Redesigning a minibinder against ribosomal protein uL16

We start with a helical minibinder whose third and fourth helices, with the loop between them, lie against large ribosomal subunit protein uL16.

Target: MLMPKRVKYRKQQRGHNRGMAHRGNTVAFGEYGLMAIEATWMTSRQIEAARRAISHHVKRGGKIWIRIFPDKPVTAKPAETRMGSGKGAVDHYVAVIKPGRILFELAGVRPEIAHEALERAAQKLPIKCKIVAREDLEGAA

Starting binder: MLEELEKKLRELFRKAIGKLDVDEFKKALKKALEKAGGLSKKDIDAIVERQGYSYKDFKKDPDKDDAVETLVQFAMLKVQRLLEASQ

Helix 3 reaches the target's S44, R45 and Y93. The loop and the start of helix 4 face a basic target helix carrying R51 and R52, and the rest of helix 4 covers the target's I66 and F69.

All structures and binding outcomes here are computed, not measured. Each step modifies the template, the best design so far. Residues belong to the binder unless I assign them to the target.

1. We begin with D66Y. The aspartate forms salt bridges with target R51 and R60 and hydrogen bonds with target S55 and H56. The binder with D66Y is predicted to be a far weaker hit than the template, and has no reliable pose. A bulky, neutral ring probably cannot replace a carboxylate among these basic and polar groups.

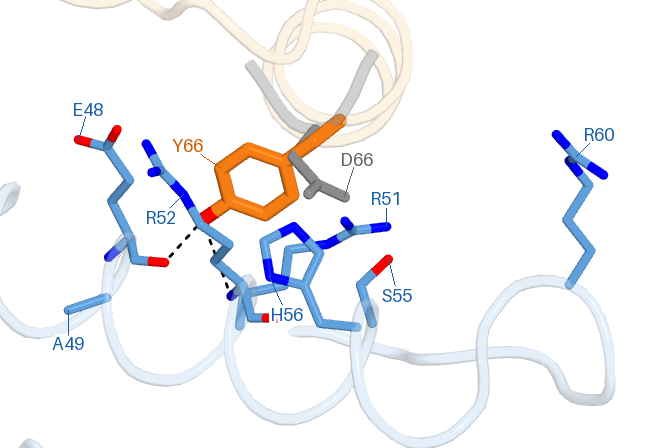
D66Y near target R51, S55, H56 and R60, with the old side chain gray, the new one orange and target residues blue. Each close-up shows one of several predicted models, with close polar atoms joined by dashes; the discussion ignores those that don't recur across predictions.

2. Next comes Q51Y+F58N. Q51 only grazes target F69, while F58 rests against target S44 and E48. For this binder, the pair greatly hinders predicted binding, leaving its placement uncertain. Losing nonpolar bulk at 58 may be the cause, though the new tyrosine could also interfere.

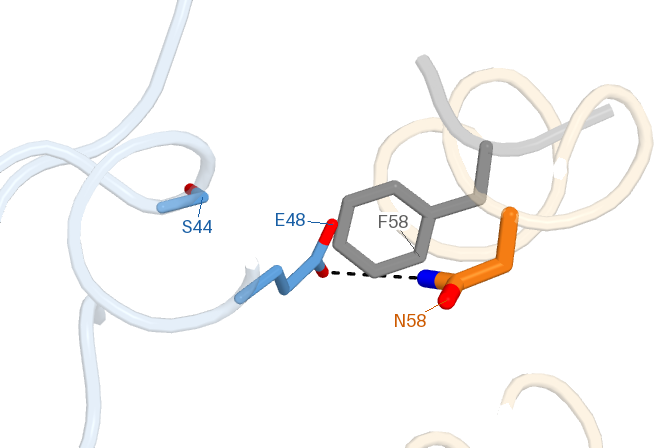
F58N beside target S44 and E48.

3. D66Q returns to the aspartate held by target R51, S55, H56 and R60. Relative to the template, modelled binding deteriorates sharply, again without a dependable pose. Glutamine can still hydrogen-bond, which suggests that the site needs aspartate's charge, its shorter reach, or both.

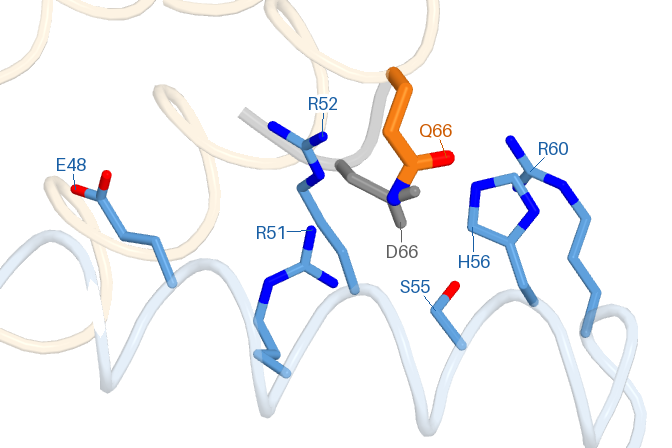
D66Q among target R51, R52, S55, H56 and R60.

4. Now take K27R+Y53F+D57E+D61S. K27 has no lasting target contact, Y53 lies against target V90 and Y93, and D57 pairs with target R45. D61 pairs with target R52 but also sits near the like-charged target E48. Predicted binding by this variant far surpasses the template's, so it becomes the template. F53 adds contact with target H92, E57 keeps the salt bridge, S61 just brushes target E48, and R27 stays off the interface. Relieved repulsion and better ring packing are both plausible, but we cannot separate them.

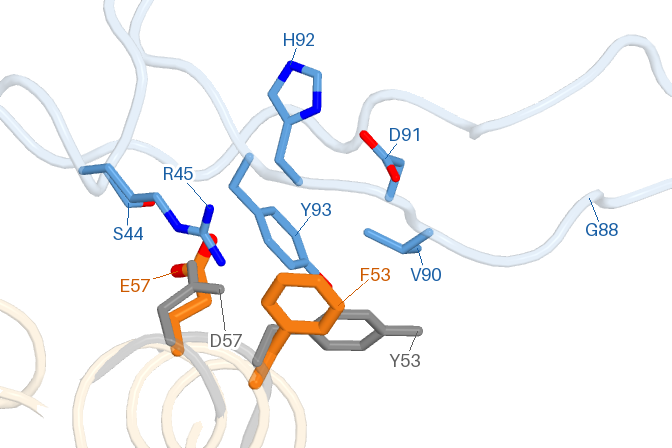
Y53F and D57E with target R45, V90, H92 and Y93.

5. In T70V+Q73N, the threonine touches target E48, and the glutamine hydrogen-bonds to the backbone of target I64 and I66. Carrying both, the binder is expected to bind much worse than the template. V70 touches target E48 and I66, but N73 loses the backbone bonds, and E57's salt bridge also disappears. Asparagine may simply be too short to reach the strand.

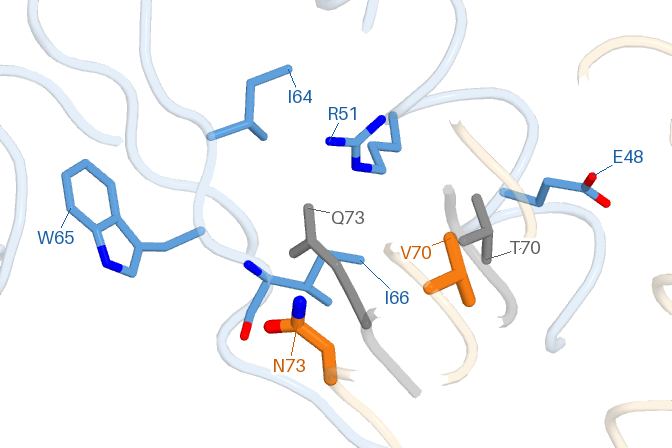
T70V and Q73N facing target E48, I64 and I66.

6. We turn to F53A+E57Y+F58D+R81E. F53 covers target V90, H92 and Y93, E57 pairs with target R45, F58 meets target S44 and E48, and R81 skims target F69 and D71. The prediction is a far poorer binder, with no settled pose. Removing two rings while placing acids near target E48 and D71 probably costs both packing and charge complementarity.

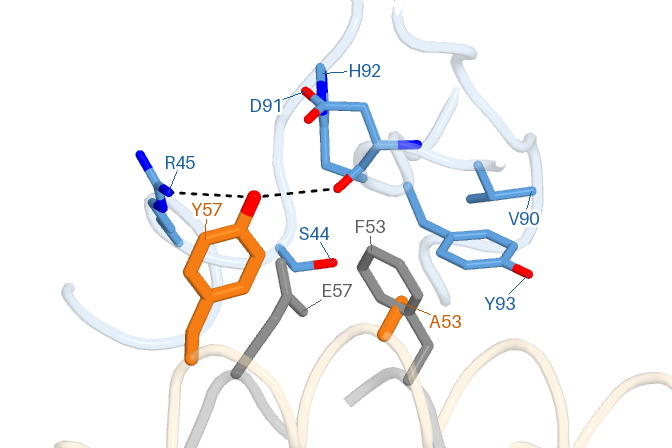
F53A and E57Y near target R45, V90, H92 and Y93.

7. R50Q replaces an arginine that hydrogen-bonds to target S44 and the backbone of target P70, and touches target F69 and Y93. The binder with R50Q is a stronger predicted hit and becomes the template. Q50 nestles against target P70 and Y93, while E49 gains a hydrogen bond to target Y93 and S54 gains one to target S44. The smaller, neutral side chain seems to let its neighbours engage.

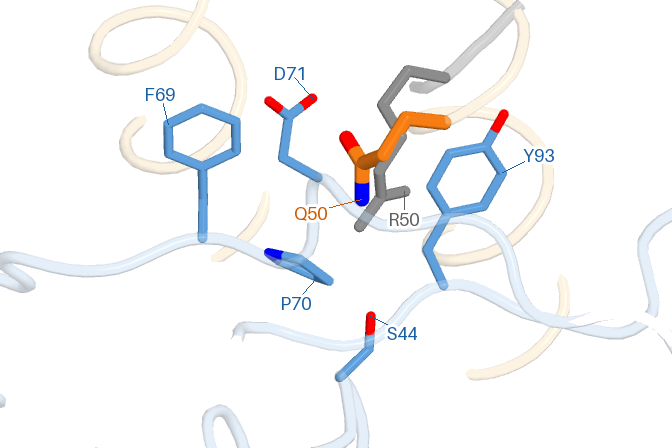
R50Q with target S44, F69, P70 and Y93.

8. Consider E57P+A67R+E69K+R81M. E57 now bonds to the backbone of target R45, A67 grazes target E48, and E69 lies along target R51. R81 touches target F69, close to the like-charged target R23 and R101. Together the substitutions severely hinder computed binding, and no trustworthy pose emerges. Proline may disrupt helix 3, and the added positive charges may repel the target's basic helix.

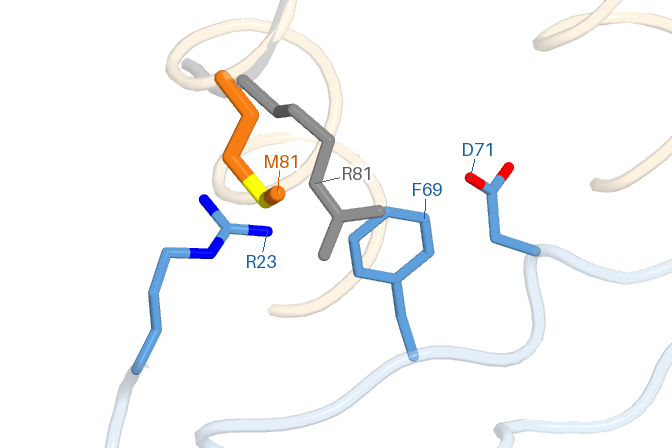
R81M near target R23, F69 and D71, with the variant laid onto the template's pose.

9. Next is E49Q+F53Y+A67L+L77F. E49 bonds to target Y93, F53 covers target V90, D91 and Y93, A67 is at the edge of target E48, and L77 spans target R67, I68 and F69. Predicted binding deteriorates greatly. Y53 gains a bond to the backbone of target V90, but Q49 loses its hydrogen bond, L67 finds no steady partner, and F77 leaves target I68. The bonds from S54 and S61 to target S44 and E48 also go, so scattered losses probably outweigh the gain.

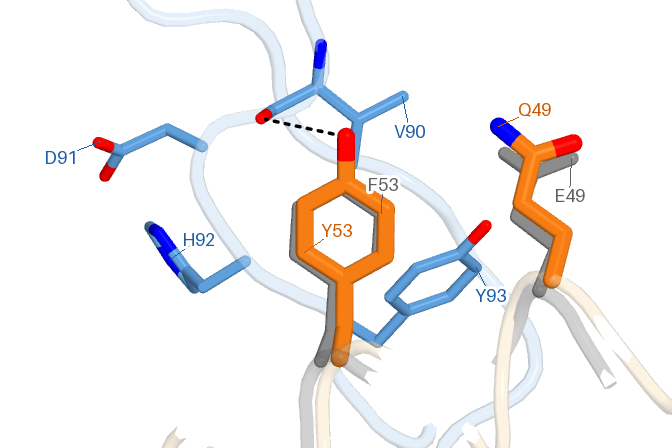
E49Q and F53Y beside target V90, D91, H92 and Y93.

10. F74L changes a ring that contacts target S44, I47, I66, F69 and P70. Modelled binding by this variant resembles the template's, and we keep the template. Of those partners, L74 retains target I66 and F69, while Q50 shifts toward target F69 and D71. A smaller hydrophobe apparently suffices here.

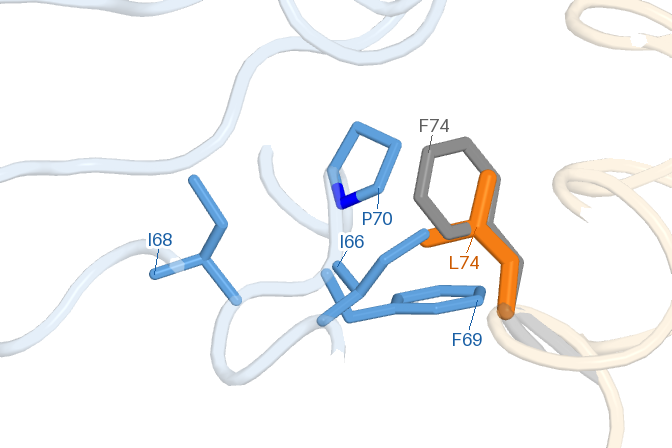
F74L with target I66, F69 and P70, the old binder laid onto the new pose.

11. In F58Q+D63S+Q73R+K78N, we replace F58 against target S44 and E48, D63 bonded to target H56, Q73 on the backbone of target I64 and I66, and K78 paired with target D71. Carrying these, the binder is predicted to bind far worse, and cannot be placed with confidence. Several anchors change at once, so none can be singled out.

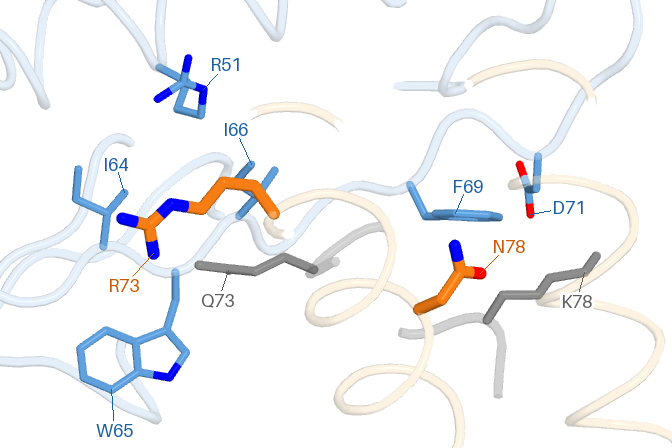
Q73R and K78N near target I64, I66, F69 and D71.

12. S54A+K78R alters the serine bonded to target S44, and the lysine that touches target F69 and pairs with target D71. This is likely a poorer binder than the template. A54 has no hydroxyl to offer, and R78 keeps the contact with target F69 but loses the salt bridge despite its charge. Either loss could explain the drop.

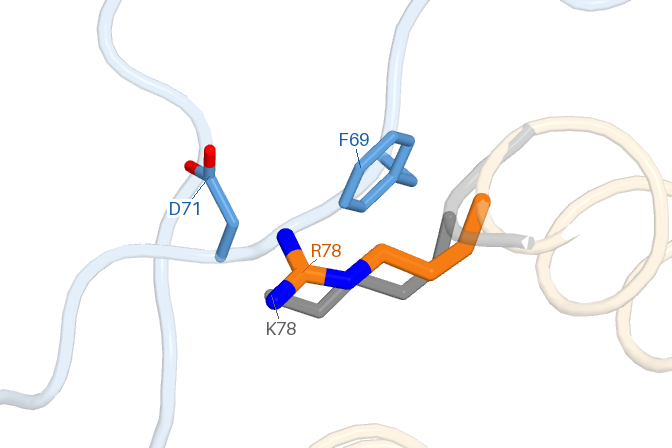
K78R beside target F69 and D71.

13. Now comes F58W+T70N+Q73M+R81Y. F58 meets target S44 and E48, T70 meets target E48 and I66, Q73 bonds to the target strand, and R81 touches target F69. This binder is a much weaker predicted hit, with an unresolved pose. Methionine cannot reproduce glutamine's hydrogen bonds, and tryptophan may crowd position 58.

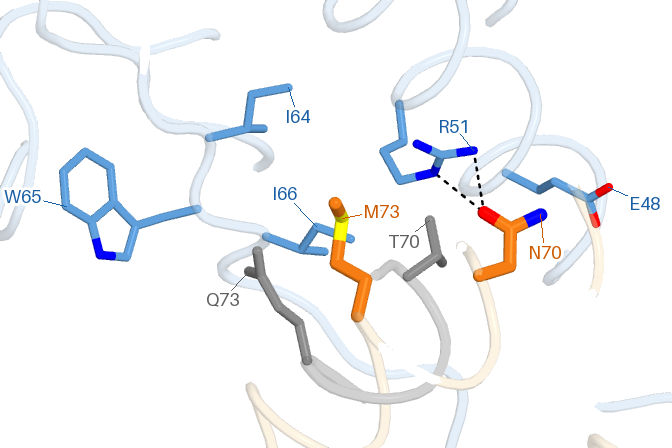
T70N and Q73M opposite target E48, I64 and I66.

14. E57F+F58L changes the glutamate bonded to the backbone of target R45, and the ring against target S44 and E48. The pair strongly hinders modelled binding. F57 leans on target R45 without a hydrogen bond, L58 touches only target E48, and D63 loses its bond to target H56. Losing the polar link at 57 may matter, but this step alone cannot tell us.

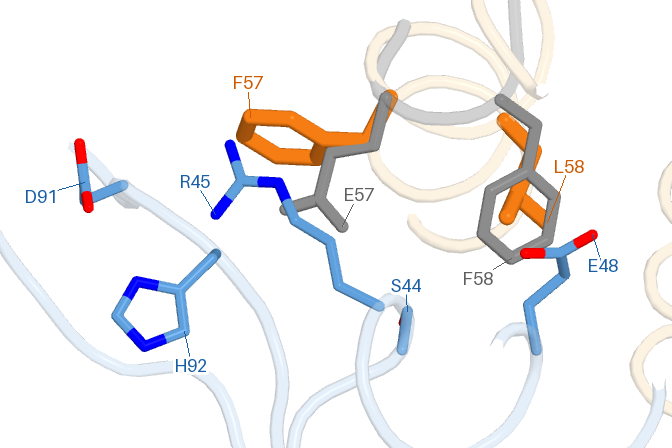
E57F and F58L with target S44, R45 and E48.

15. Take S61K+Q73F+F74V+L77K. S61 bonds to target E48 and Q73 to the target strand, while F74 and L77 cover the patch around target F69. Computed binding deteriorates steeply, with no credible pose. Plausibly, the strand loses its polar partner, and valine and lysine cover the greasy patch poorly.

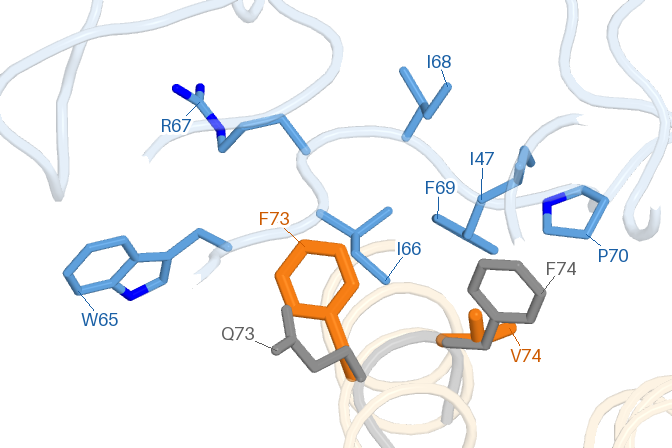
Q73F and F74V near target I47, I66, F69 and P70.

16. In Q50V+P62E+T70N+Q73M, Q50 touches target P70 and Y93, P62 touches target R52, T70 touches target E48 and I66, and Q73 holds the backbone of target I64 and I66. Predicted binding trails the template's by a wide margin, and the pose is uncertain. T70N+Q73M is shared with step 13, which casts suspicion on that pair without isolating it.

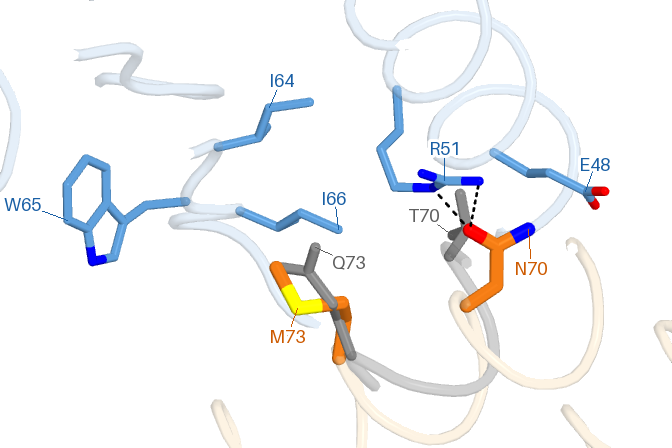
T70N and Q73M near target E48, R51, I64 and I66.

17. D66A trims the aspartate that pairs with target R51, touches target R52 and bonds to target S55 and H56. Carrying it, the binder is expected to bind far worse. A66 only brushes target R51, and S54 and D63 lose their hydrogen bonds too. With tyrosine, glutamine and alanine all faring badly, the carboxylate itself appears to be what counts.

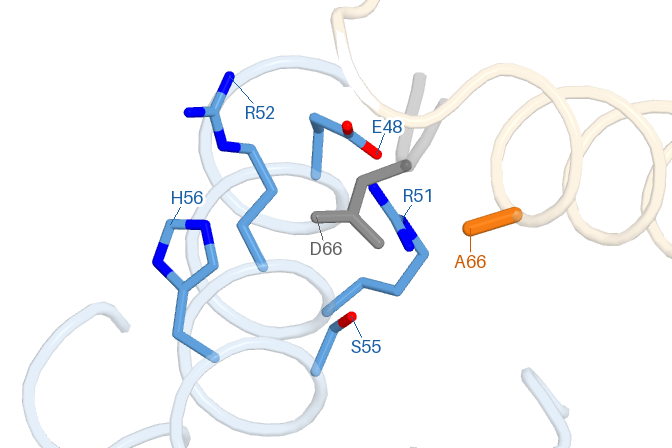
D66A with target R51, R52, S55 and H56.

18. K26R+F58L changes a lysine with no steady target contact, and the ring against target S44 and E48. The prediction is a better binder, which becomes the template. R26 stays off the interface and L58 keeps both partners, while E57 gains a bond to the backbone of target S44, and S61 one to target R52. Leucine may let helix 3 settle closer, though an effect of K26R cannot be excluded. This also points to E57F as the likelier problem in step 14.

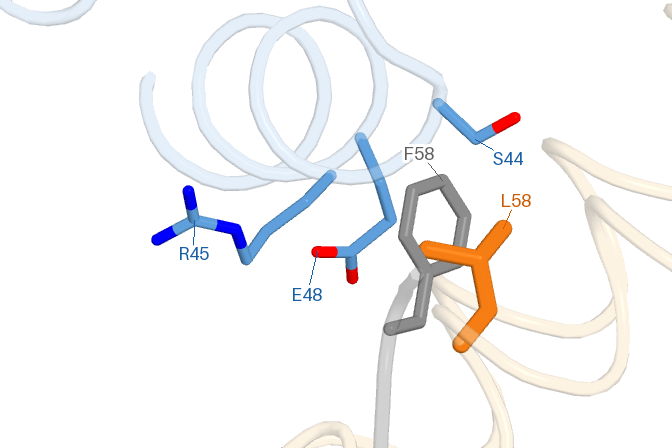
F58L beside target S44, R45 and E48.

That last template is the best design overall. It carries K26R+K27R+R50Q+Y53F+D57E+F58L+D61S, has a confidently modelled interface, and is predicted to bind far better than the start.

Final binder: MLEELEKKLRELFRKAIGKLDVDEFRRALKKALEKAGGLSKKDIDAIVEQQGFSYKELKKSPDKDDAVETLVQFAMLKVQRLLEASQ

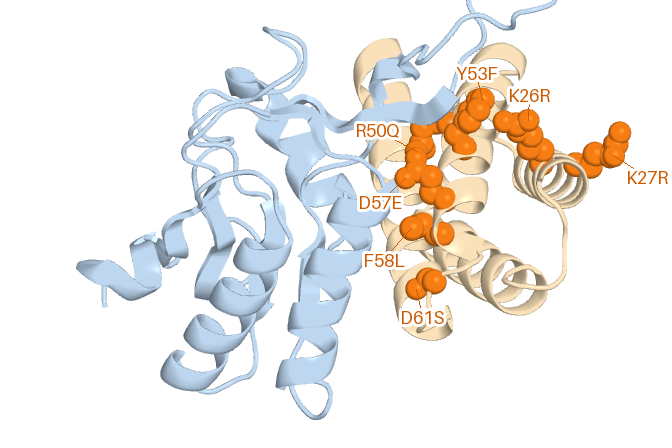
The final complex, with the target pale blue, the binder pale orange and side chains that differ from the start as orange spheres.

So what does uL16 want? Most clearly, the predictions favor aspartate at 66, facing target R51, S55 and H56. They also favor glutamine at 73 for the backbone of target I64 and I66, although it never changes alone. The patch around target F69 suits hydrophobes: phenylalanine or leucine at 74, and leucine at 77.

Along helix 3, they favor glutamine over arginine at 50. Less directly, they favor phenylalanine at 53 against target V90 and Y93, leucine at 58, and hydrogen-bonding partners at 49, 54 and 57 for target Y93, S44 and R45. In the loop, serine at 61 suits the opposite charges of target E48 and R52.

Above all, the predictions argue against neutralizing position 66. More tentatively, they warn against losing the amide's reach at 73, making 58 polar, placing acids beside target E48, and trading hydrogen bonds for bulk.